A tryptophan near the end of the target's chain stood out in this site, set in a loop with a glutamate and a leucine just beyond it. The target was a PhiE125 gp8 family phage protein from Kiloniella, or possibly one domain of it, with this sequence: MSLTITTPAADKPVSLAEAKRQLSMEDTADADALITSHIAAATAHAETILGRALVTRTYTATLDCWLDCIWLQMPPLGVVNSVKYDDVDGVEQTLAASVYEVGERFGQAFVKLAPNQSWPDLDSTKSLDRIRIEYTAGYGDSSKVPDDIKHAILLLITYYFDEVDSSILTTAENMLSPYRVWELA

The starting design was a minibinder of 69 residues: QDEEALFEKMMQRIREFVNEYKNEDDSIDDKREAFFFLANKFEQFYKRKGLPIDEDLYRAFKEFIKRLL

Folding the sequences together gives this model.
Amino acid sequence: MSLTITTPAADKPVSLAEAKRQLSMEDTADADALITSHIAAATAHAETILGRALVTRTYTATLDCWLDCIWLQMPPLGVVNSVKYDDVDGVEQTLAASVYEVGERFGQAFVKLAPNQSWPDLDSTKSLDRIRIEYTAGYGDSSKVPDDIKHAILLLITYYFDEVDSSILTTAENMLSPYRVWELA
Amino acid sequence: QDEEALFEKMMQRIREFVNEYKNEDDSIDDKREAFFFLANKFEQFYKRKGLPIDEDLYRAFKEFIKRLL
């Protein structure tokens, strides 16, 4: 399963103004470009640690074959927009929503085969990239991102900006820890 | 990568999940859902990597989860 961003998040979890308050830089624009760069880096850092989408974006998950239960990455799930596949003639089809169900367990979402349904046959002339699931993931806009996660991002920005000792990095990562998505490996 | 080391890491991750789960709630419905979650994550991981799952491997994995739950 590969994962690509189809539509990027509209914004970052923390604003330039919020980062400037954290850094005591409200009275100048001299470092705005640098601080904006640190917001992006800190956001990516947090998302990598968590395995979560923060501000909502659209992903496409690409699979080689059907599974009875398909776990989606980067919770929390918003909606599943479509399930598409390459049929036996190599033509892309959109799977009817009645064929599958969307559910959630232990904070992670899945697409599973609905009762009394079957997965359609796939293009047998290839073995890779025959299925595409497009879905939205994230908490919503920046106001919906948990405050603990925002505070950890602000600490990461401080770490990058001031190059202080690693204790602030450890503190930020400990604040993120309760939100980490469990993965098997 | 060493597949044996990877398998042991997976078993350790499952133990950690089950230990955290047991400290919170132990209802019969919660055990069924934990089993469902872990079994499907195992299947998806192997299929995503293109690794085979024979019946003996799958049965041993399921019994391991059942004993922990």
């Amino acid at each position: 399963m590969s994962l690509t961003i189809t539509t990027p998040a509209a914004d970052k979890p923390v604003s330039l103004a919020e980062a400037k308050r954290q850094l005591s830089m409200e009275d100048t624009a001299d470092a705005d470009a640098l601080i904006t760069s640190h917001i992006a880096a800190a956001t990516a850092h947090a998302e990598t640690i968590l395995g979560r989408a923060l501000v909502t974006r659209t992903y496409t998950a690409t699979l080689d074959c059907w599974l009875d239960c398909i776990w989606l990455q980067m919770p929390p799930l918003g909606v599943v927009n479509s399930v598409k596949y390459d049929d036996v003639d190599g033509v892309e089809q959109t799977l009817a929503a009645s064929v599958y169900e969307v559910g959630e367990r232990f904070g992670q979402a899945f697409v599973k085969l609905a009762p009394n349904q079957s997965w359609p046959d796939l293009d047998s002339t290839k073995s890779l990239d025959r299925i595409r699931i497009e879905y939205t993931a994230g908490y919503g806009d920046s106001s919906k991102v948990p405050d603990d996660i925002k505070h950890a991002i602000l600490l990461l920005i401080t770490y990058y900006f001031d190059e202080v000792d690693s204790s602030i990095l450890t503190t930020a990562e400990n604040m993120l820890s309760p939100y980490r998505v469990w993965e098997l490996a | 990568q060493d597949e044996e080391a990877l398998f042991e890491k997976m078993m350790q991750r499952i133990r950690e999940f089950v230990n955290e789960y047991k400290n919170e709630d132990d209802s019969i419905d919660d055990k069924r859902e934990a089993f469902f979650f872990l079994a499907n994550k195992f299947e998806q991981f192997y299929k995503r990597k293109g690794l085979p799952i024979d019946e003996d491997l799958y049965r041993a994995f399921k019994e391991f989860i059942k004993r922990l739950l």

Every structure and outcome here came from a computed prediction, and none from an experiment.

That tryptophan was the target's Trp182, and the binder approached it and its neighbors with two helices. Each trial made one or two substitutions in the best binder so far, which I will call the template, and was judged against it.

We begin with E33M+F37A, on the second helix. The binder's Glu33 had formed a salt bridge with target Arg105 and touched Phe106, while its Phe37 lay among target Trp71, Phe106, Gln108 and Trp182. Predicted binding was greatly diminished by the pair. No reliable bound arrangement emerged. Losing either a charge pair or a central ring could have been responsible.

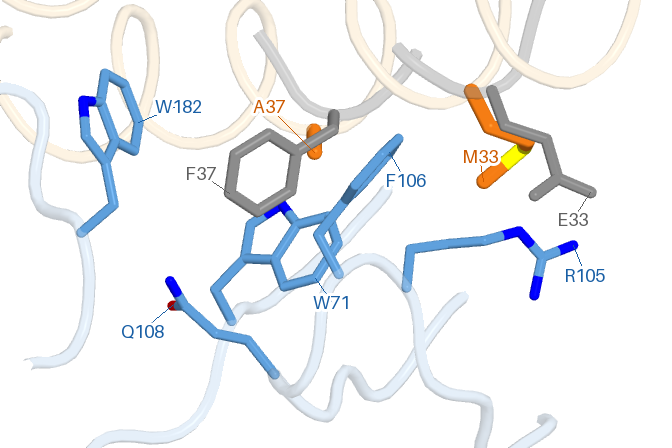
E33M+F37A is overlaid on the template's pose, with old side chains gray, new ones orange, and target Trp71, Arg105, Phe106 and Trp182 blue. Only one of the repeated predictions is pictured each time, with dashes for its possible hydrogen bonds; the text follows the consensus of the predictions, so the two can differ.

M10V changed a first-helix methionine that rested against target Leu184. The computed call was better, and this became the template. Valine still touched Leu184, but the binder shifted: its Arg32 gained a salt bridge to target Asp68, its Glu33 packed against target Phe110, and its Arg13 traded a hydrogen bond with target Trp182 for one to the Leu184 backbone. The shorter side chain may have let the helices settle differently.

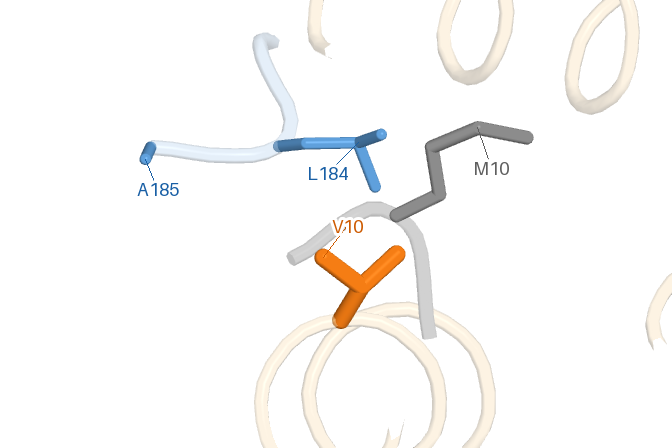
M10V is shown beside target Leu184 and Ala185.

R13K replaced a first-helix arginine that lay against target Trp182 and Leu184 and hydrogen-bonded to the backbone of Glu183 and Leu184. What happened to predicted binding was that it went down. Lysine kept the Leu184 contact and bonded to Trp182 through its own backbone, but arginine's hydrogen bonds were gone, as were salt bridges elsewhere to target Asp68 and Glu183. In this template, arginine's broad, multi-donor tip probably helped hold the pose.

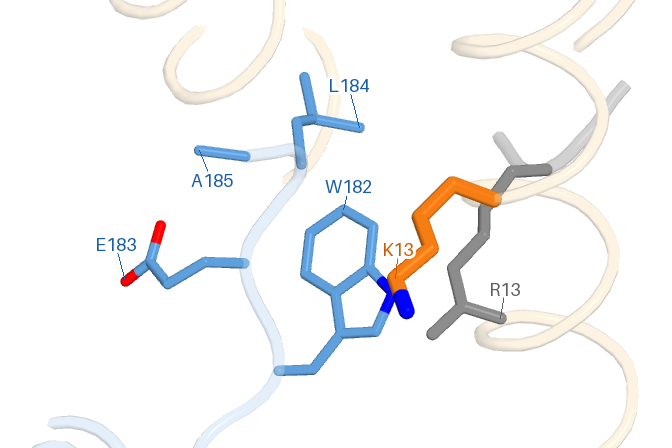
R13K appears with target Trp182, Glu183, Leu184 and Ala185.

Next came F17I, at a first-helix ring that met the target's Phe106 and Trp182. Modelled binding was sharply diminished by it, and the binder could not be placed with confidence. Isoleucine is also hydrophobic, so the two aromatic partners seemed to need the reach and flat face of a ring.

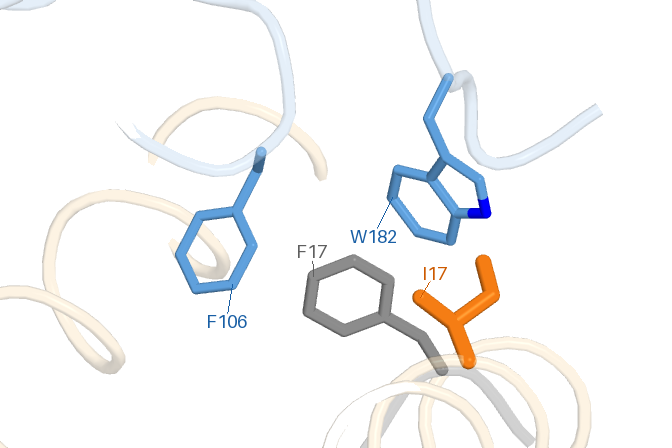
F17I is laid onto the template's pose beside target Phe106 and Trp182.

R32I+F42E altered two second-helix residues, the arginine paired with target Asp68 and a phenylalanine touching target Leu184. The predicted call was far worse. There was no dependable complex to inspect. A carboxylate beside leucine and a broken salt bridge were both plausible costs, and the trial could not separate them.

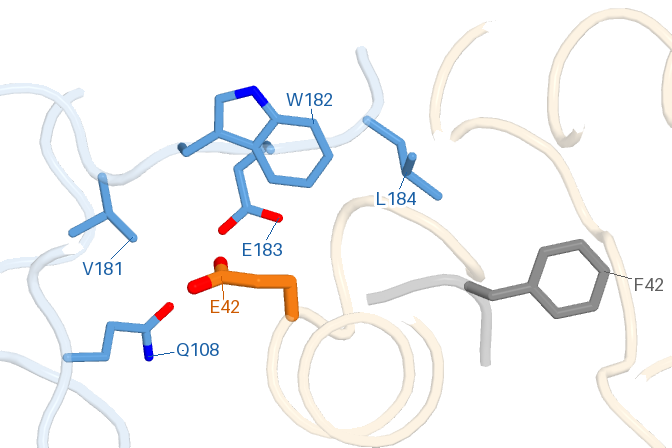
F42E is overlaid on the template's pose near target Trp182, Glu183 and Leu184.

In A34G+K41R, the binder's alanine had touched target Phe106. Its lysine had hydrogen-bonded to target Gln108 and the Trp182 backbone, lain along Trp182 and Leu184, and paired with Glu183. Expected binding went far down, leaving the pose uncertain. Glycine may have loosened the second helix, or arginine may have fitted poorly where lysine's compact tip had served several partners.

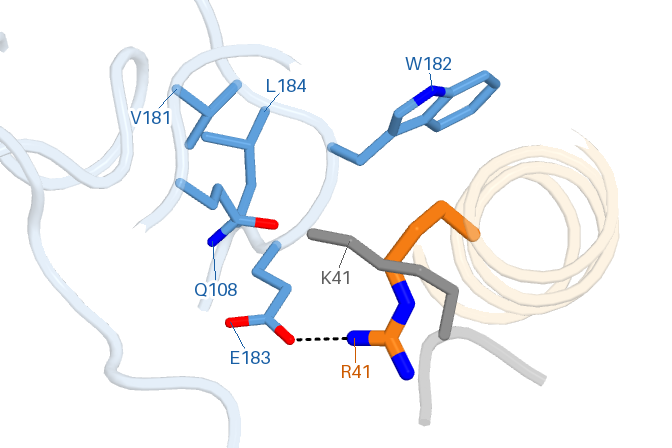
K41R is shown among target Gln108, Trp182, Glu183 and Leu184.

R32F+E33K involved neighboring charges. The binder's Arg32 had paired with target Asp68, while its Glu33 bridged to target Arg105 and Lys112 and touched Cys69 and Phe110. Binding was predicted to be greatly diminished. No convincing pose remained, perhaps because the substitutions removed complementary charges and brought a lysine toward an already positive patch.

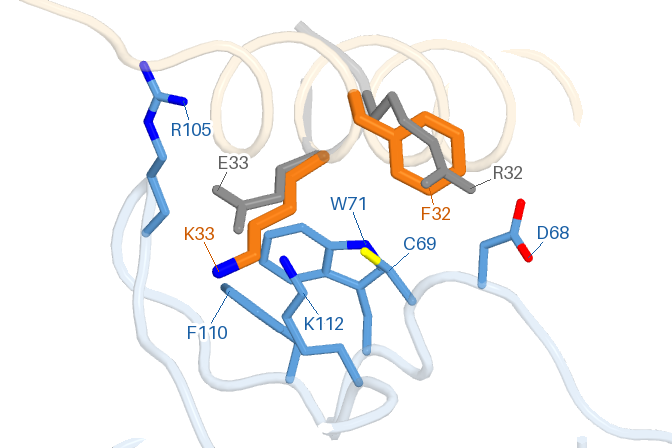
R32F+E33K is laid onto the template's pose by target Asp68, Arg105, Phe110 and Lys112.

I14E+R32K changed a first-helix isoleucine that touched target Leu184, along with the arginine facing target Asp68. The computed call was far worse, and the new contacts could not be trusted. Since lysine preserved the positive charge, I would suspect the glutamate beside a hydrophobic partner, although neither substitution was tried alone.

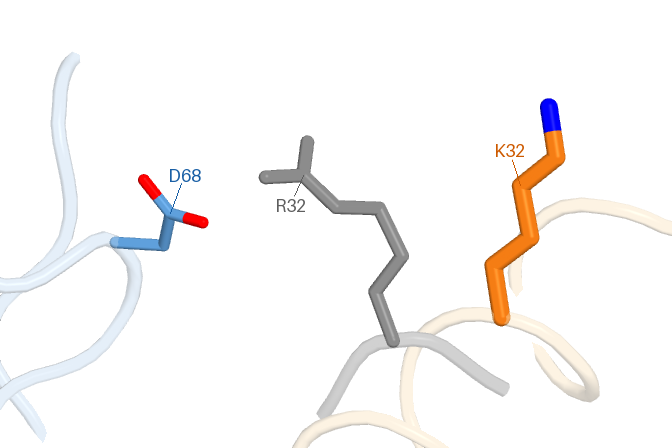
R32K appears opposite target Asp68.

F17H+K41A replaced the binder's ring against target Phe106 and Trp182, and its lysine reaching target Gln108 and the stretch from Trp182 to Leu184. What happened to modelled binding was that it fell steeply. The binder found no well-defined position. Histidine is smaller and more polar than phenylalanine, and alanine cannot supply lysine's polar bonds, so either could have hurt.

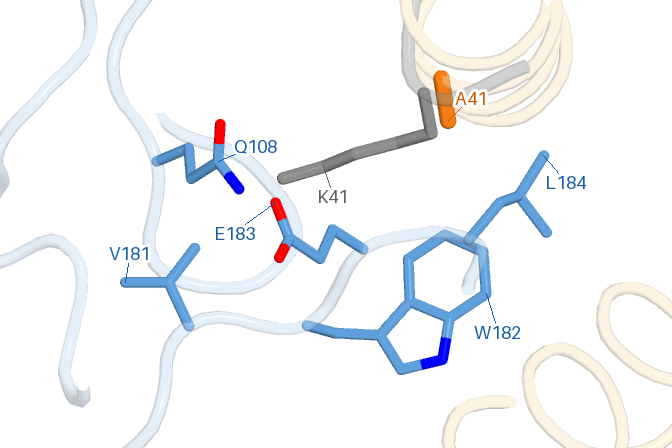
K41A is shown with target Gln108, Trp182, Glu183 and Leu184.

Then R13K+I14M was examined. Both first-helix residues had touched target Leu184, and the arginine had also engaged Trp182 and the nearby target backbone. Predicted binding was severely diminished, with no credible pose. Lysine alone had already been a setback on this template, and exchanging branched isoleucine for flexible methionine apparently added to it.

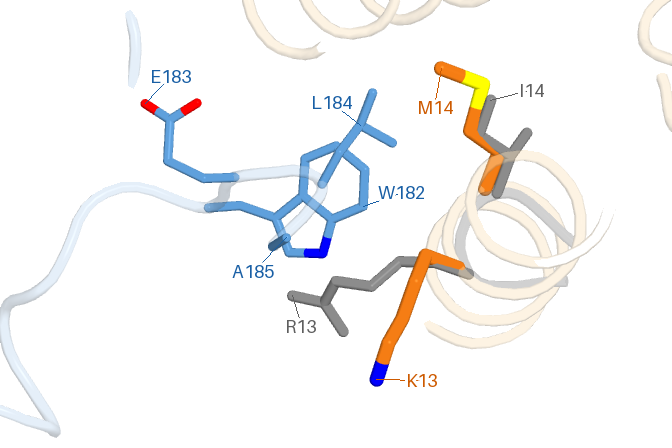
R13K+I14M is overlaid on the template's pose along target Trp182 through Ala185.

D29Y+L38A combined a binder loop position that had no consistent target partner with a second-helix leucine resting on target Trp182. The predicted call was far worse. Neither new residue held a lasting contact, and although some contacts formed elsewhere, the binder's Ala34 and Phe37 both lost target Phe106. Trimming the leucine may have unsettled the aromatic cluster, though the tyrosine could have contributed.

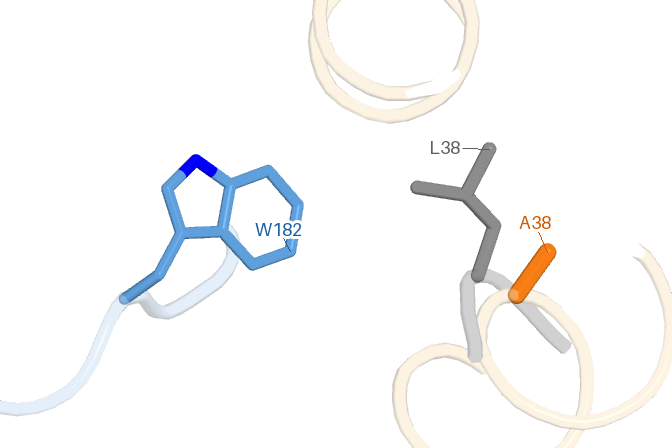
L38A is shown next to target Trp182.

V10D+F45A changed the first-helix valine against target Leu184 and a second-helix phenylalanine against Leu184 and Ala185. Computed binding went up, and the pair entered the template. Both new residues still touched Leu184. The binder's Lys47 and Arg48 gained hydrogen bonds to the target backbone at Met1 and Leu184, respectively, and its Asn40 met target Trp71, while its Arg13 lost the bond to Leu184. Removing the ring perhaps made room for the target's tail, but the contacts did not explain why aspartate was accepted.

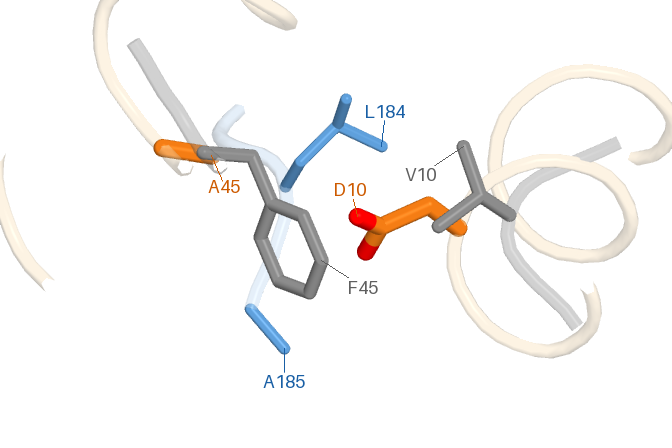
V10D+F45A appears beside target Leu184 and Ala185.

L38N returned to the binder's leucine on target Trp182. Expected binding was greatly diminished by it, and no trustworthy complex formed. Asparagine is close to leucine in size but polar, which suggested that this spot needed a hydrocarbon surface against the tryptophan.

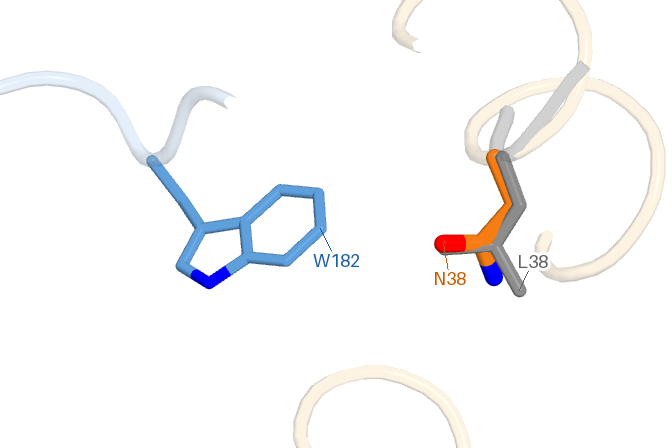
L38N is laid onto the template's pose next to target Trp182.

L38V put a smaller hydrophobic residue in place of that same leucine on target Trp182. The modelled call was worse. Valine made no persistent target contact, although the binder's Glu33 and Phe37 gained packing against target Arg105 and Gln108, respectively. Staying nonpolar probably made this milder than asparagine, but valine seemed too short to reach.

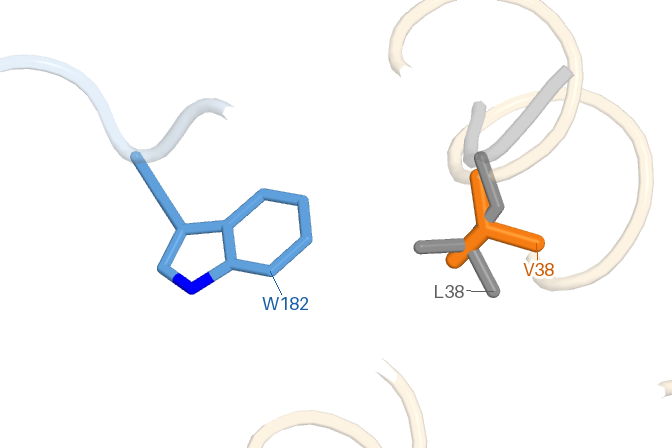
L38V is shown with target Trp182.

F37Y added a hydroxyl to the binder's ring amid target Trp71, Phe106 and Trp182. What happened to predicted binding was that it dropped sharply. The binder's placement became unreliable, possibly because the aromatic cluster offered the hydroxyl neither room nor a hydrogen-bond partner.

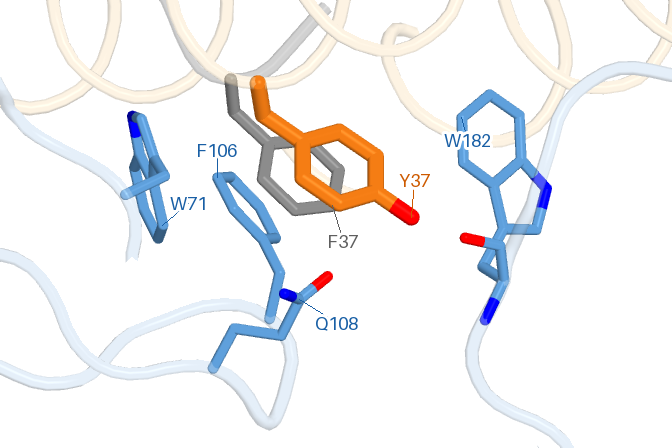
F37Y is overlaid on the template's pose among target Trp71, Phe106, Gln108 and Trp182.

With F42S+R48K, we stay on the second helix. The phenylalanine had touched target Leu184, and the arginine had paired with target Glu183 and bonded to the Leu184 backbone. Computed binding was heavily diminished, and no clear pose survived. As in the earlier pair containing F42E, a polar residue had replaced hydrophobic cover for Leu184, a plausible cause, though lysine's shorter reach may also have mattered.

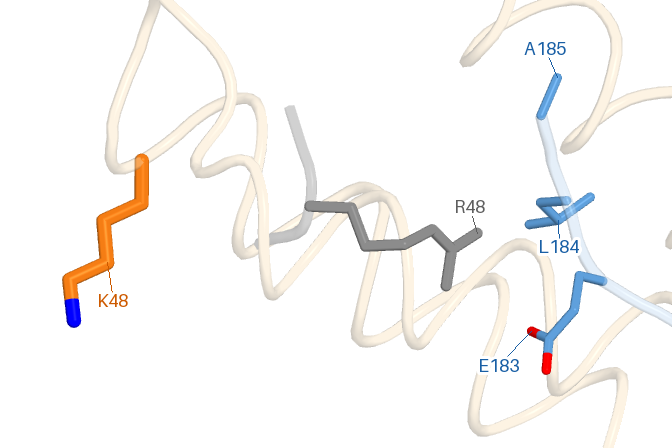
R48K is laid onto the template's pose near target Glu183, Leu184 and Ala185.

K47I replaced a second-helix lysine that hydrogen-bonded to the backbone of target Met1. The predicted call was far worse. Isoleucine found no stable partner on the target. Its side chain cannot donate a hydrogen bond, which probably cost something, but the contacts alone did not explain so large a loss.

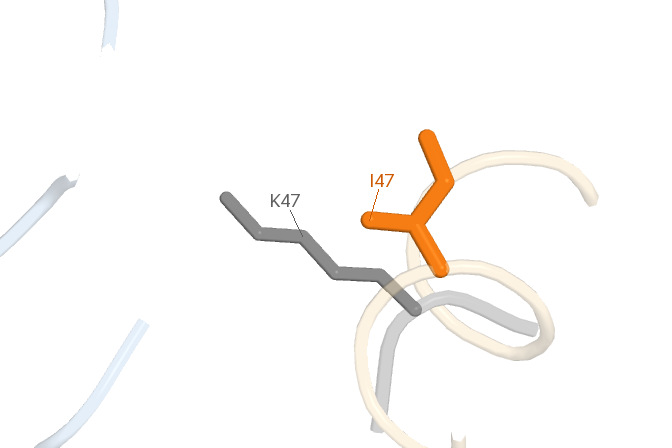
K47I is shown with the old binder laid onto the new pose and no target residue near enough to draw.

R13K+N40F changed the first-helix arginine, which by then simply rested against target Trp182 and Leu184, and a second-helix asparagine touching target Trp71. Modelled binding went up, and both substitutions were kept. Lysine retained the packing and hydrogen-bonded to the target's Glu183 backbone, while phenylalanine lay across target Trp71 and Gln73. Target Arg105 gained a bond to the backbone of binder Asp29 and lost a salt bridge with binder Asp30. The new ring was a tempting explanation, given how R13K had fared alone, but that was on an earlier template, and N40F was never tried by itself.

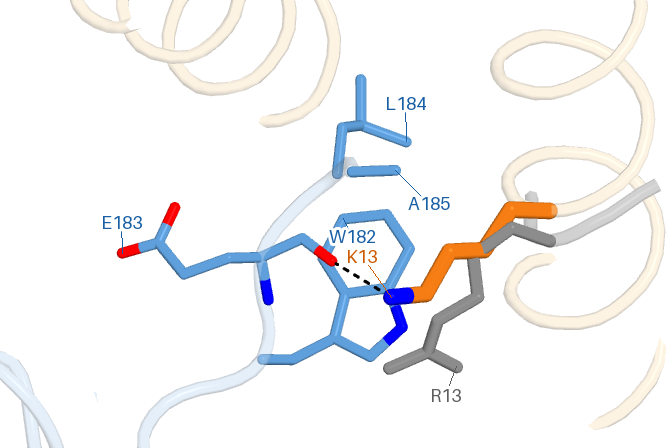
R13K is shown against target Trp182, Glu183, Leu184 and Ala185.

That design was the best overall, and its predicted binding was far better than the start's, with a confidently modelled interface. Relative to the start it carried M10D+R13K+N40F+F45A, giving this sequence: QDEEALFEKDMQKIREFVNEYKNEDDSIDDKREAFFFLAFKFEQAYKRKGLPIDEDLYRAFKEFIKRLL

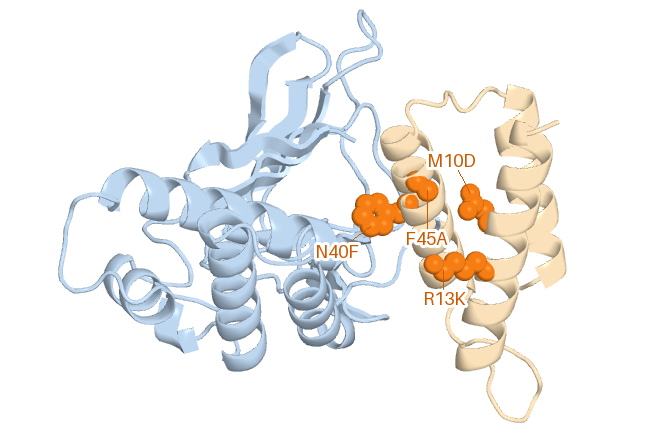
The final complex is shown with the target pale blue, the binder pale orange, and side chains that differ from the start as orange spheres.

So what did this target want from a binder? The predictions favored a closely fitted hydrophobic center, with the binder's Phe17 and Phe37 against target Phe106 and Trp182, and its Leu38 long enough to reach Trp182. The best design added binder Phe40 against target Trp71 and kept binder Ile14 and Phe42 around target Leu184, although the evidence for those came from paired substitutions. Smaller residues were accepted at binder positions 10 and 45, and the choice between arginine and lysine at 13 appeared to depend on context.

Around that center, the predictions favored matching charges and hydrogen-bond donors: binder Arg32 facing target Asp68, binder Glu33 facing target Arg105 and Lys112, binder Lys41 and Arg48 facing target Glu183, and binder Lys47 reaching the target's Met1 backbone. Of these, only Lys47 was tested alone. What the predictions argued against was stripping away those polar partners, shortening the central hydrophobic side chains, or bringing polarity into the aromatic cluster, even as little as one hydroxyl.